# Nanobody replacements against a Streptomyces anti-sigma factor antagonist

The target is an anti-sigma factor antagonist from Streptomyces, possibly a single domain of the full protein.

Target sequence: MTTTPITLTVQVQDDGSTALALAGELDLDTAARIEPDLMSATSRSGRDVVLDLADLTFCDTAGVELLLRLQRRCAAGGCRLSLCRVPRRPGRVLRVLGVDRAIPCTFG

Starting nanobody (VHH) sequence: QLQLVESGGGLVQAGGSLRLSCTASGSSPITGWFRQGPGKEREFVAVIDNENGTLYYVDSVKGRFTISRDNAKNTLYLQMNSLKSEDTAVYYCAAYDYDTDELAYWGKGTRVTVSS

Here is the predicted structure of the unmutated complex.
Amino acid sequence: MTTTPITLTVQVQDDGSTALALAGELDLDTAARIEPDLMSATSRSGRDVVLDLADLTFCDTAGVELLLRLQRRCAAGGCRLSLCRVPRRPGRVLRVLGVDRAIPCTFG
Amino acid sequence: QLQLVESGGGLVQAGGSLRLSCTASGSSPITGWFRQGPGKEREFVAVIDNENGTLYYVDSVKGRFTISRDNAKNTLYLQMNSLKSEDTAVYYCAAYDYDTDELAYWGKGTRVTVSS
């Protein structure tokens, strides 16, 4: 079995928000691998979470569902999730599937 | 400009099947089917990423609907099995526009009514 790499970087910002960055391909296997770390990182912020997708190269339905689960968790905890630097190619998937209507997105 | 023409809608009893067709005048990186039910917002139903072949389905239709293409006929299909009254909607074929980064091309829609 060949696994595609996925990397999560976590930084807490001066204003108390959490900056996250995902790099690699987000598919069924990688979403399952990164979900515990992603949920742990956002559960500790207590404030706004910004997810930087500049180095995301692929996102399928499993990736979309992970992002939507994260949105629901953040909303339940009273924090706001946003996506930034969404690349054009995975960004097309997010737009088509309506993720940009569910989660604030900045593309580019 | 990309033109999309849907056909195949109609009245069908619950549990029945329909096949929708959408003929396109050109190619797009993403094409798919969307629907708008009475009093509801438009939602995606099934989508093909034409660059890598990945298929996407909304959860409510998984296992019942199948999206496919016939490249020789430049036609997109939606096979709808085990239809439910909740599937009643106007179904639209749509395609992504490279220039605007949006689903900019839409057909006129074809109506599907599922009676119980």

The site is mostly helical. It includes the target's basic R88, R89, R92 and R95, hydrophobic V93, V96 and L97, and polar T61 and D100, while a loop adds F58, C59 and D60.

All structures and binding outcomes here come from computation, not measurement. Numbering is sequential along each chain rather than by an antibody scheme.

## 1. T54R

Binder T54, in the CDR2 loop, only grazes target F58 and D60. If I had to sum up the prediction for T54R in a word, it'd be worse. The mutant has no reliable placement on the target, so its contacts offer no explanation. Arginine may be too bulky here. T54 stays.

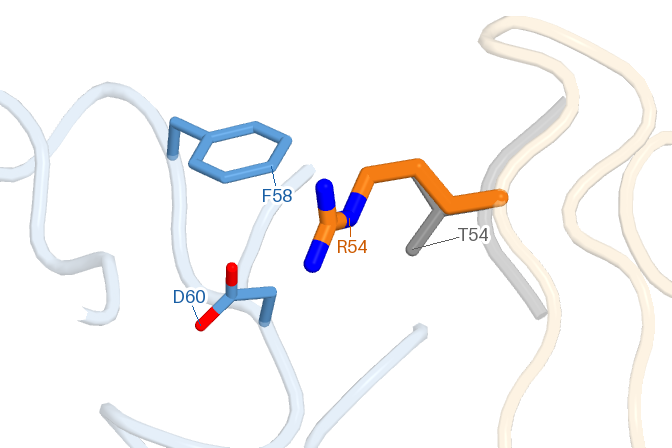
T54R laid onto the earlier design's pose near target F58 and D60, with the old side chain gray, the new one orange and target residues blue. The close-ups each come from a single predicted structure, whose polar contacts are dashed; a bond that most other predictions lack is treated as absent in the text.

## 2. Y56Q

Binder Y56, just past CDR2, rests against target D60, T61, V93 and L97. Judged against the best design so far, Y56Q confers diminished predicted binding. No convincing complex emerges. Glutamine is probably too small to span the target's loop and helix as the ring does, and the replacement is dropped.

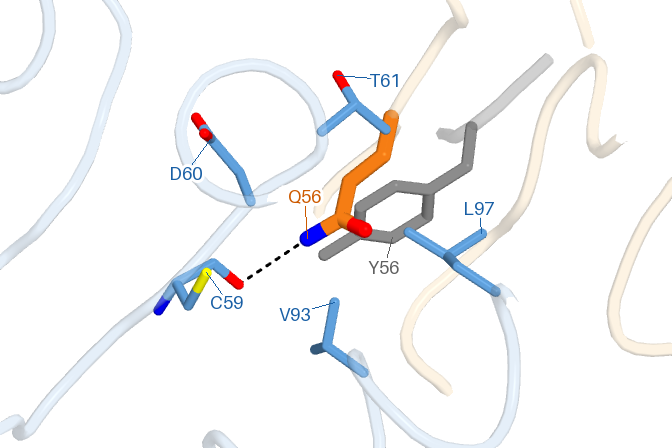
Y56Q with target C59, D60, T61, V93 and L97.

## 3. D99E

Binder D99, in CDR3, brushes target R88. For the D99E mutant, predicted binding stays about the same. E99 finds no lasting partner, and binder D101 loses its backbone hydrogen bond to target R95. Position 99 seems too peripheral for the length of its acid to matter. D99 is retained.

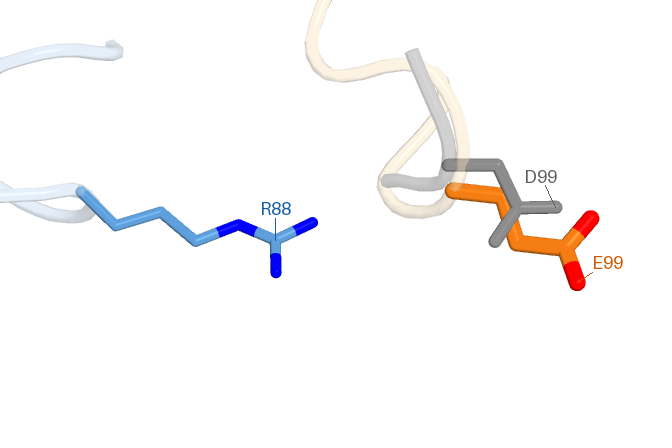
D99E with target R88.

## 4. Y56L

This replacement puts an aliphatic side chain where binder Y56 meets target D60, T61, V93 and L97. In a word, the prediction for Y56L is worse. The mutant cannot be placed with confidence. Since glutamine also falls short, the position may need reach more than hydrophobicity alone. Leucine is not kept.

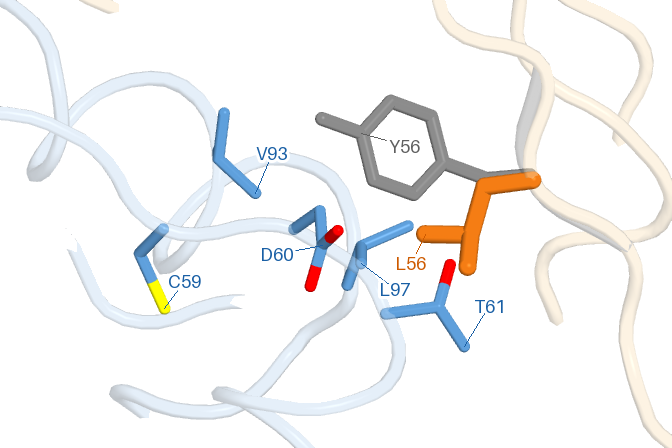
Y56L laid onto the earlier design's pose, with target C59, D60, T61, V93 and L97.

## 5. E51D

Binder E51, in CDR2, forms salt bridges with target R89 and R92. Judged against the best design so far, E51D confers essentially no change in predicted binding. The shorter acid keeps the bridge to R92 but loses R89, suggesting that charge matters more than exact reach. E51 remains.

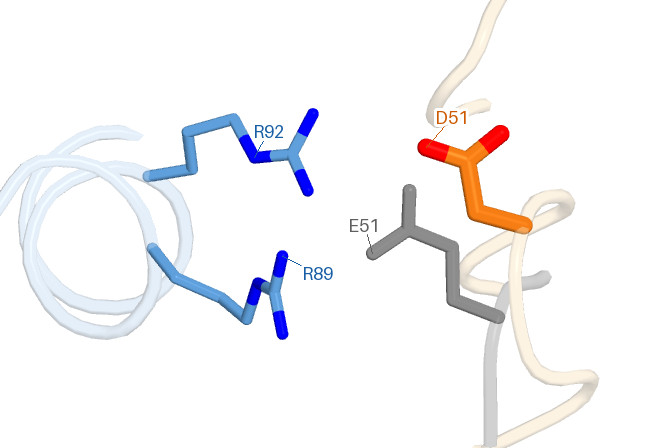
E51D with target R89 and R92.

## 6. D101R

Binder D101, in CDR3, lies against target R88 in a salt bridge and makes a backbone hydrogen bond to target R95. For the D101R mutant, binding is expected to deteriorate. Its bound arrangement is uncertain, but a positive charge among the target's arginines would plausibly be repelled. D101 stays.

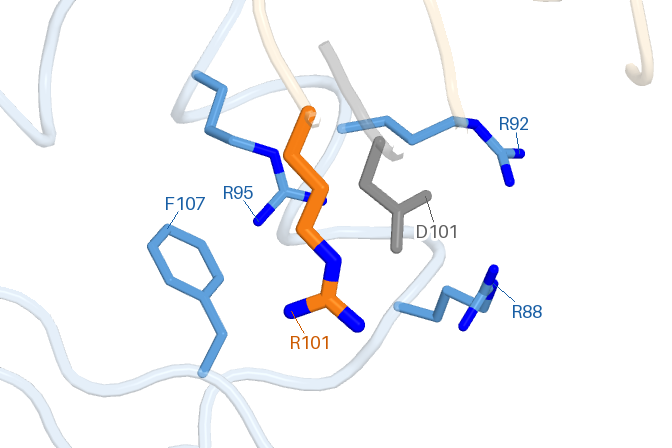
D101R with target R88, R92, R95 and F107.

## 7. E51Q

Glutamine keeps the shape of binder E51 without the charge that pairs with target R89 and R92. Summed up in a word, the computed result for E51Q is worse. No dependable binding mode appears. Set beside the tolerated aspartate, this points to negative charge as the useful feature. E51 is retained.

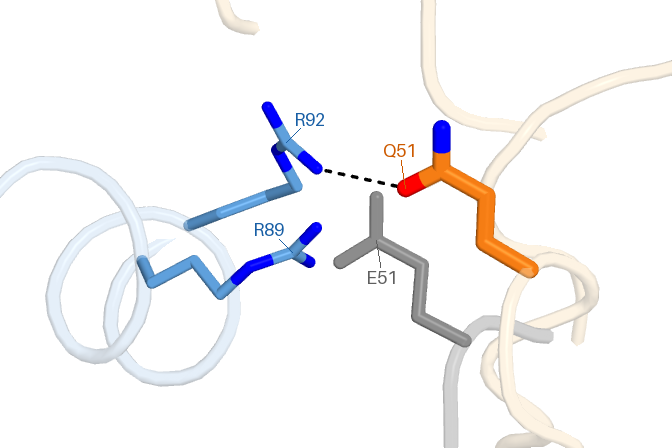
E51Q with target R89 and R92.

## 8. Y96L

Binder Y96, in CDR3, leans on target R92 and V96 and hydrogen-bonds to R95. Judged against the best design so far, Y96L confers improved predicted binding.

L96 touches only target R92. However, binder D101 now also settles against R92 and forms a salt bridge with it, while giving up its backbone hydrogen bond to R95. The smaller side chain may help indirectly, by leaving room for that charge pair. Y96L is carried forward.

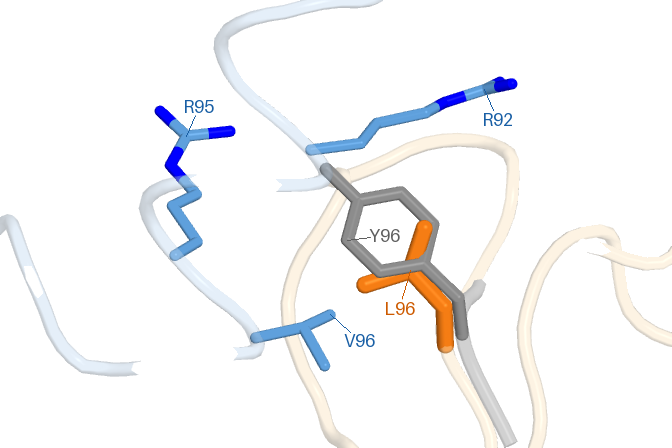
Y96L with target R92, R95 and V96.

## 9. V47M and Y56R

Binder V47, in the framework just before CDR2, touches target V96, while binder Y56 covers target D60, T61, V93 and L97. For the mutant with V47M and Y56R, predicted binding improves greatly.

M47 reaches target L97 as well as V96. R56 lies along target F58, D60 and V93 and hydrogen-bonds to the backbone of C59. Elsewhere, binder F44 and L96 gain contact with target V96, and binder E102 pairs with target R95. Binder K62 loses its salt bridge to target E65, and binder Y98 its contact with target R92.

Methionine probably fills the hydrophobic patch more fully, while arginine supplies length and a polar tip suited to the loop. Their shares of the gain cannot be separated, and both are carried forward.

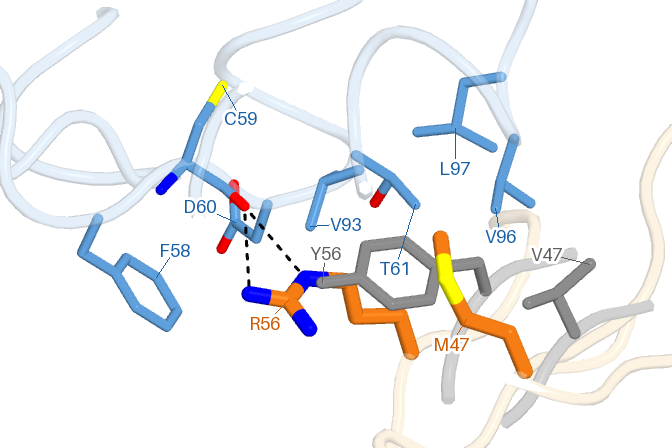
V47M and Y56R with target F58, C59, D60, T61, V93, V96 and L97.

## 10. N52R and R56Q

Binder N52, in CDR2, sits at the edge of contact with target R89. Binder R56 engages target F58, C59, D60 and V93. If I had to give the prediction for N52R with R56Q one word, it'd be worse.

R52 forms a salt bridge with target E25 and touches F58, but comes close to the like charge of R89. Q56 touches target D60 and hydrogen-bonds to the backbone of T61, losing F58, C59 and V93. Repulsion, shorter reach or both could be responsible. Neither replacement is kept.

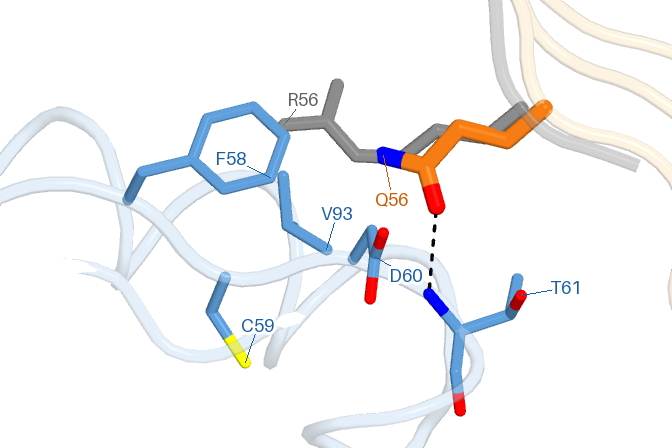
R56Q with target F58, C59, D60, T61 and V93.

## 11. M47L

Binder M47 nestles against target V96 and L97. Judged against the best design so far, M47L confers greatly diminished predicted binding. The mutant finds no trustworthy fit, even with R56 present. Methionine's slender, flexible chain may suit this patch in a way that branched leucine does not. M47 stays.

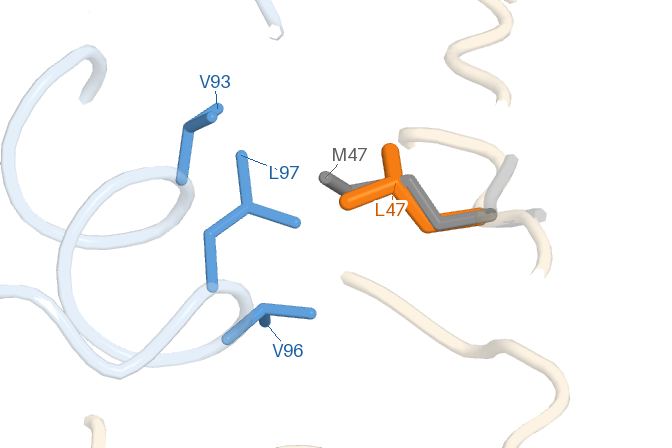
M47L with target V93, V96 and L97.

## 12. D101E and L103V

In CDR3, binder D101 contacts target R88, R92 and R95, with salt bridges to R88 and R92. Binder L103 touches target V96. For the mutant with D101E and L103V, binding is expected to deteriorate sharply.

The nanobody sits differently on the target, although E101 still pairs with R88 and R92, and V103 touches R92 and V96. These contacts do not explain so large a loss. The altered side-chain lengths may upset the fit of CDR3, but neither can be singled out. Both replacements are dropped.

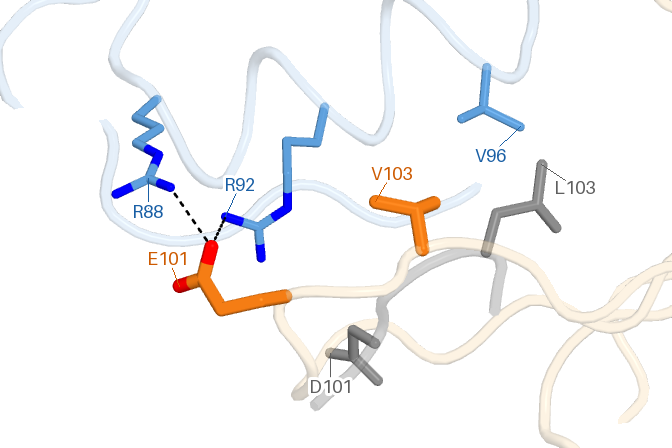
D101E and L103V with target R88, R92 and V96, the old binder laid onto the new pose.

## 13. E51Y

An aromatic ring replaces binder E51, the partner of target R89 and R92. Put briefly, the prediction for E51Y is far worse. No well-defined complex results. Like glutamine, tyrosine removes a charge that seems important here, and its bulk may add to the cost. E51 remains.

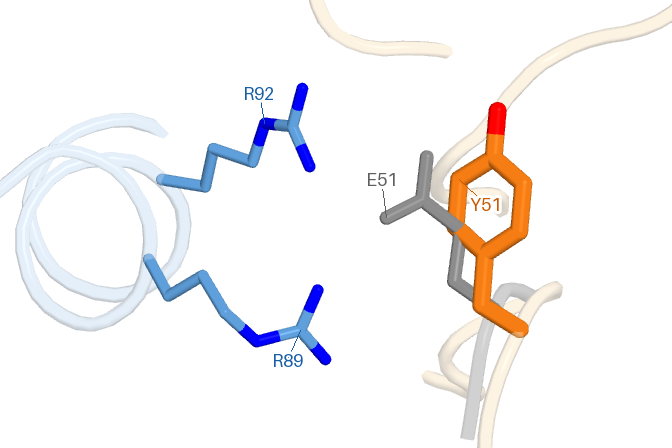
E51Y laid onto the earlier design's pose, with target R89 and R92.

## 14. P29E and D49Y

Binder P29, in CDR1, rests on target R92, and binder D49, in CDR2, forms a salt bridge with target R89. Judged against the best design so far, P29E with D49Y confers much weaker predicted binding. The mutant's position on the target is unresolved. Losing proline could loosen CDR1, and losing aspartate removes a charge pair, so either or both may be at fault. Neither is kept.

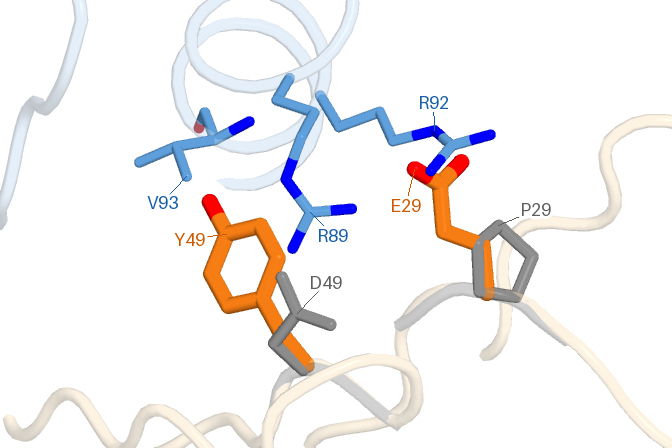
P29E and D49Y laid onto the earlier design's pose, with target R89, R92 and V93.

## 15. N52D

Binder N52 makes only glancing contact with target R89. For the N52D mutant, binding is predicted to improve. D52 forms a salt bridge with R89, joining binder D49 and E51 around that arginine. The likely benefit is added attraction with almost no change in size. N52D is carried forward.

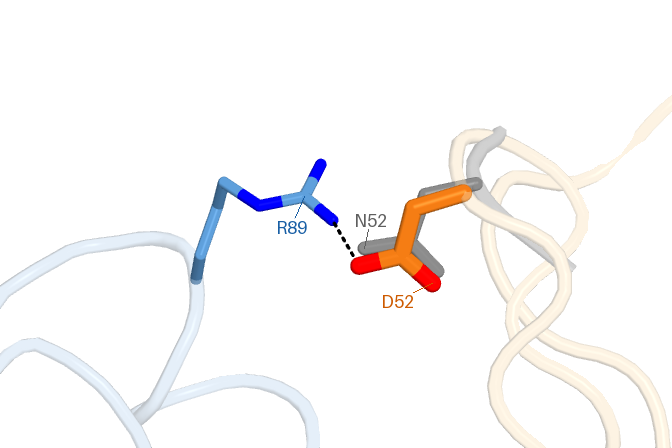
N52D with target R89.

## 16. T54V

Binder T54 now sits against target F58. In a word, the prediction for T54V is neutral. V54 keeps that contact, while binder R56 loses touch with target D60. Given the earlier loss with arginine, compact size seems to matter more here than the hydroxyl. T54 stays.

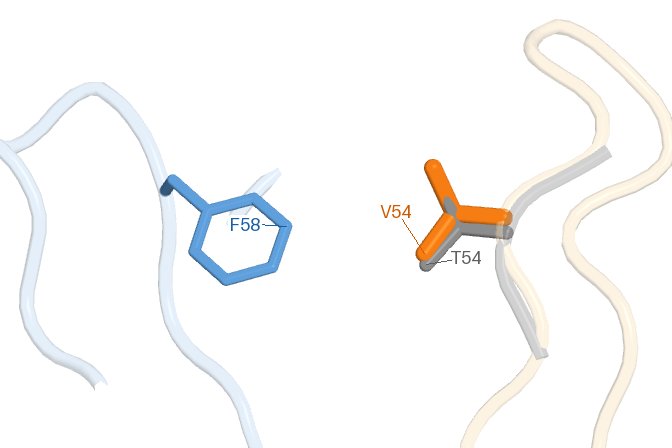
T54V with target F58.

## 17. D101Y

Binder D101 lies among target R88, R92 and R95, pairing its charge with R88 and R92. Judged against the best design so far, D101Y confers greatly diminished predicted binding. The mutant lacks a credible bound structure. As with arginine, the probable cause is the loss of a small acid within a basic cluster. D101 is retained.

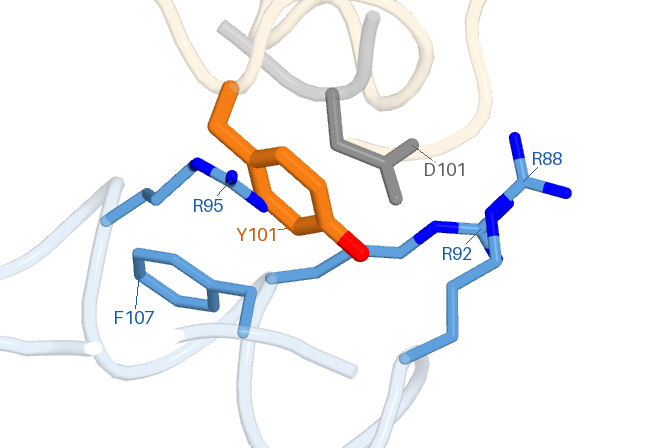
D101Y laid onto the earlier design's pose, with target R88, R92, R95 and F107.

## The final design

The best design overall carries V47M, N52D, Y56R and Y96L. It is predicted to bind far better than the starting nanobody, with moderate confidence in the modelled interface.

Final sequence: QLQLVESGGGLVQAGGSLRLSCTASGSSPITGWFRQGPGKEREFVAMIDNEDGTLRYVDSVKGRFTISRDNAKNTLYLQMNSLKSEDTAVYYCAALDYDTDELAYWGKGTRVTVSS

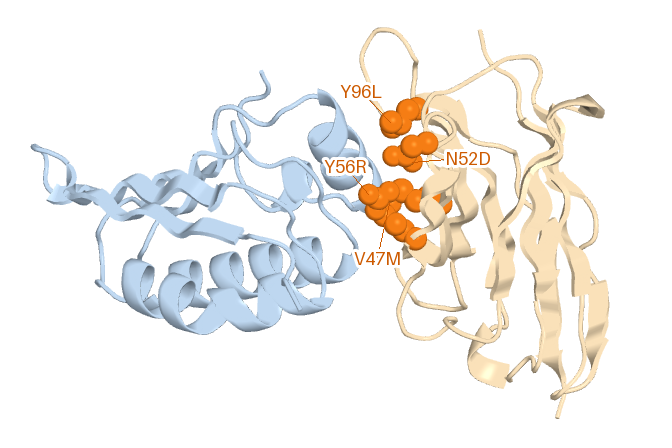
The whole final complex, with the target pale blue, the binder pale orange and the side chains that differ from the start as orange spheres.

## What this target wants from a binder

The predictions favor acids facing the target's arginines. Binder D49, E51 and D52 surround target R89, binder E51 and D101 share target R92, and binder D101 and E102 pair with target R88 and R95, respectively. Either acid serves at position 51, while aspartate is the best-supported choice at 101.

They also favor hydrophobic cover for target V96 and L97. Binder F44 and M47 reach both, and binder I30, F34, L96 and L103 gather around V96. Methionine is preferred to leucine at 47, and leucine to tyrosine at 96. At the target's loop, the favored arrangement is a compact threonine or valine at binder position 54 and a long side chain with a polar tip at 56, best seen as arginine together with M47.

The predictions argue against uncharged residues at binder position 51, arginine or tyrosine at 101, arginine at 54, and glutamine or leucine at 56. They also disfavor N52R with R56Q, D101E with L103V, and P29E with D49Y, though those results apply to each pair as a whole.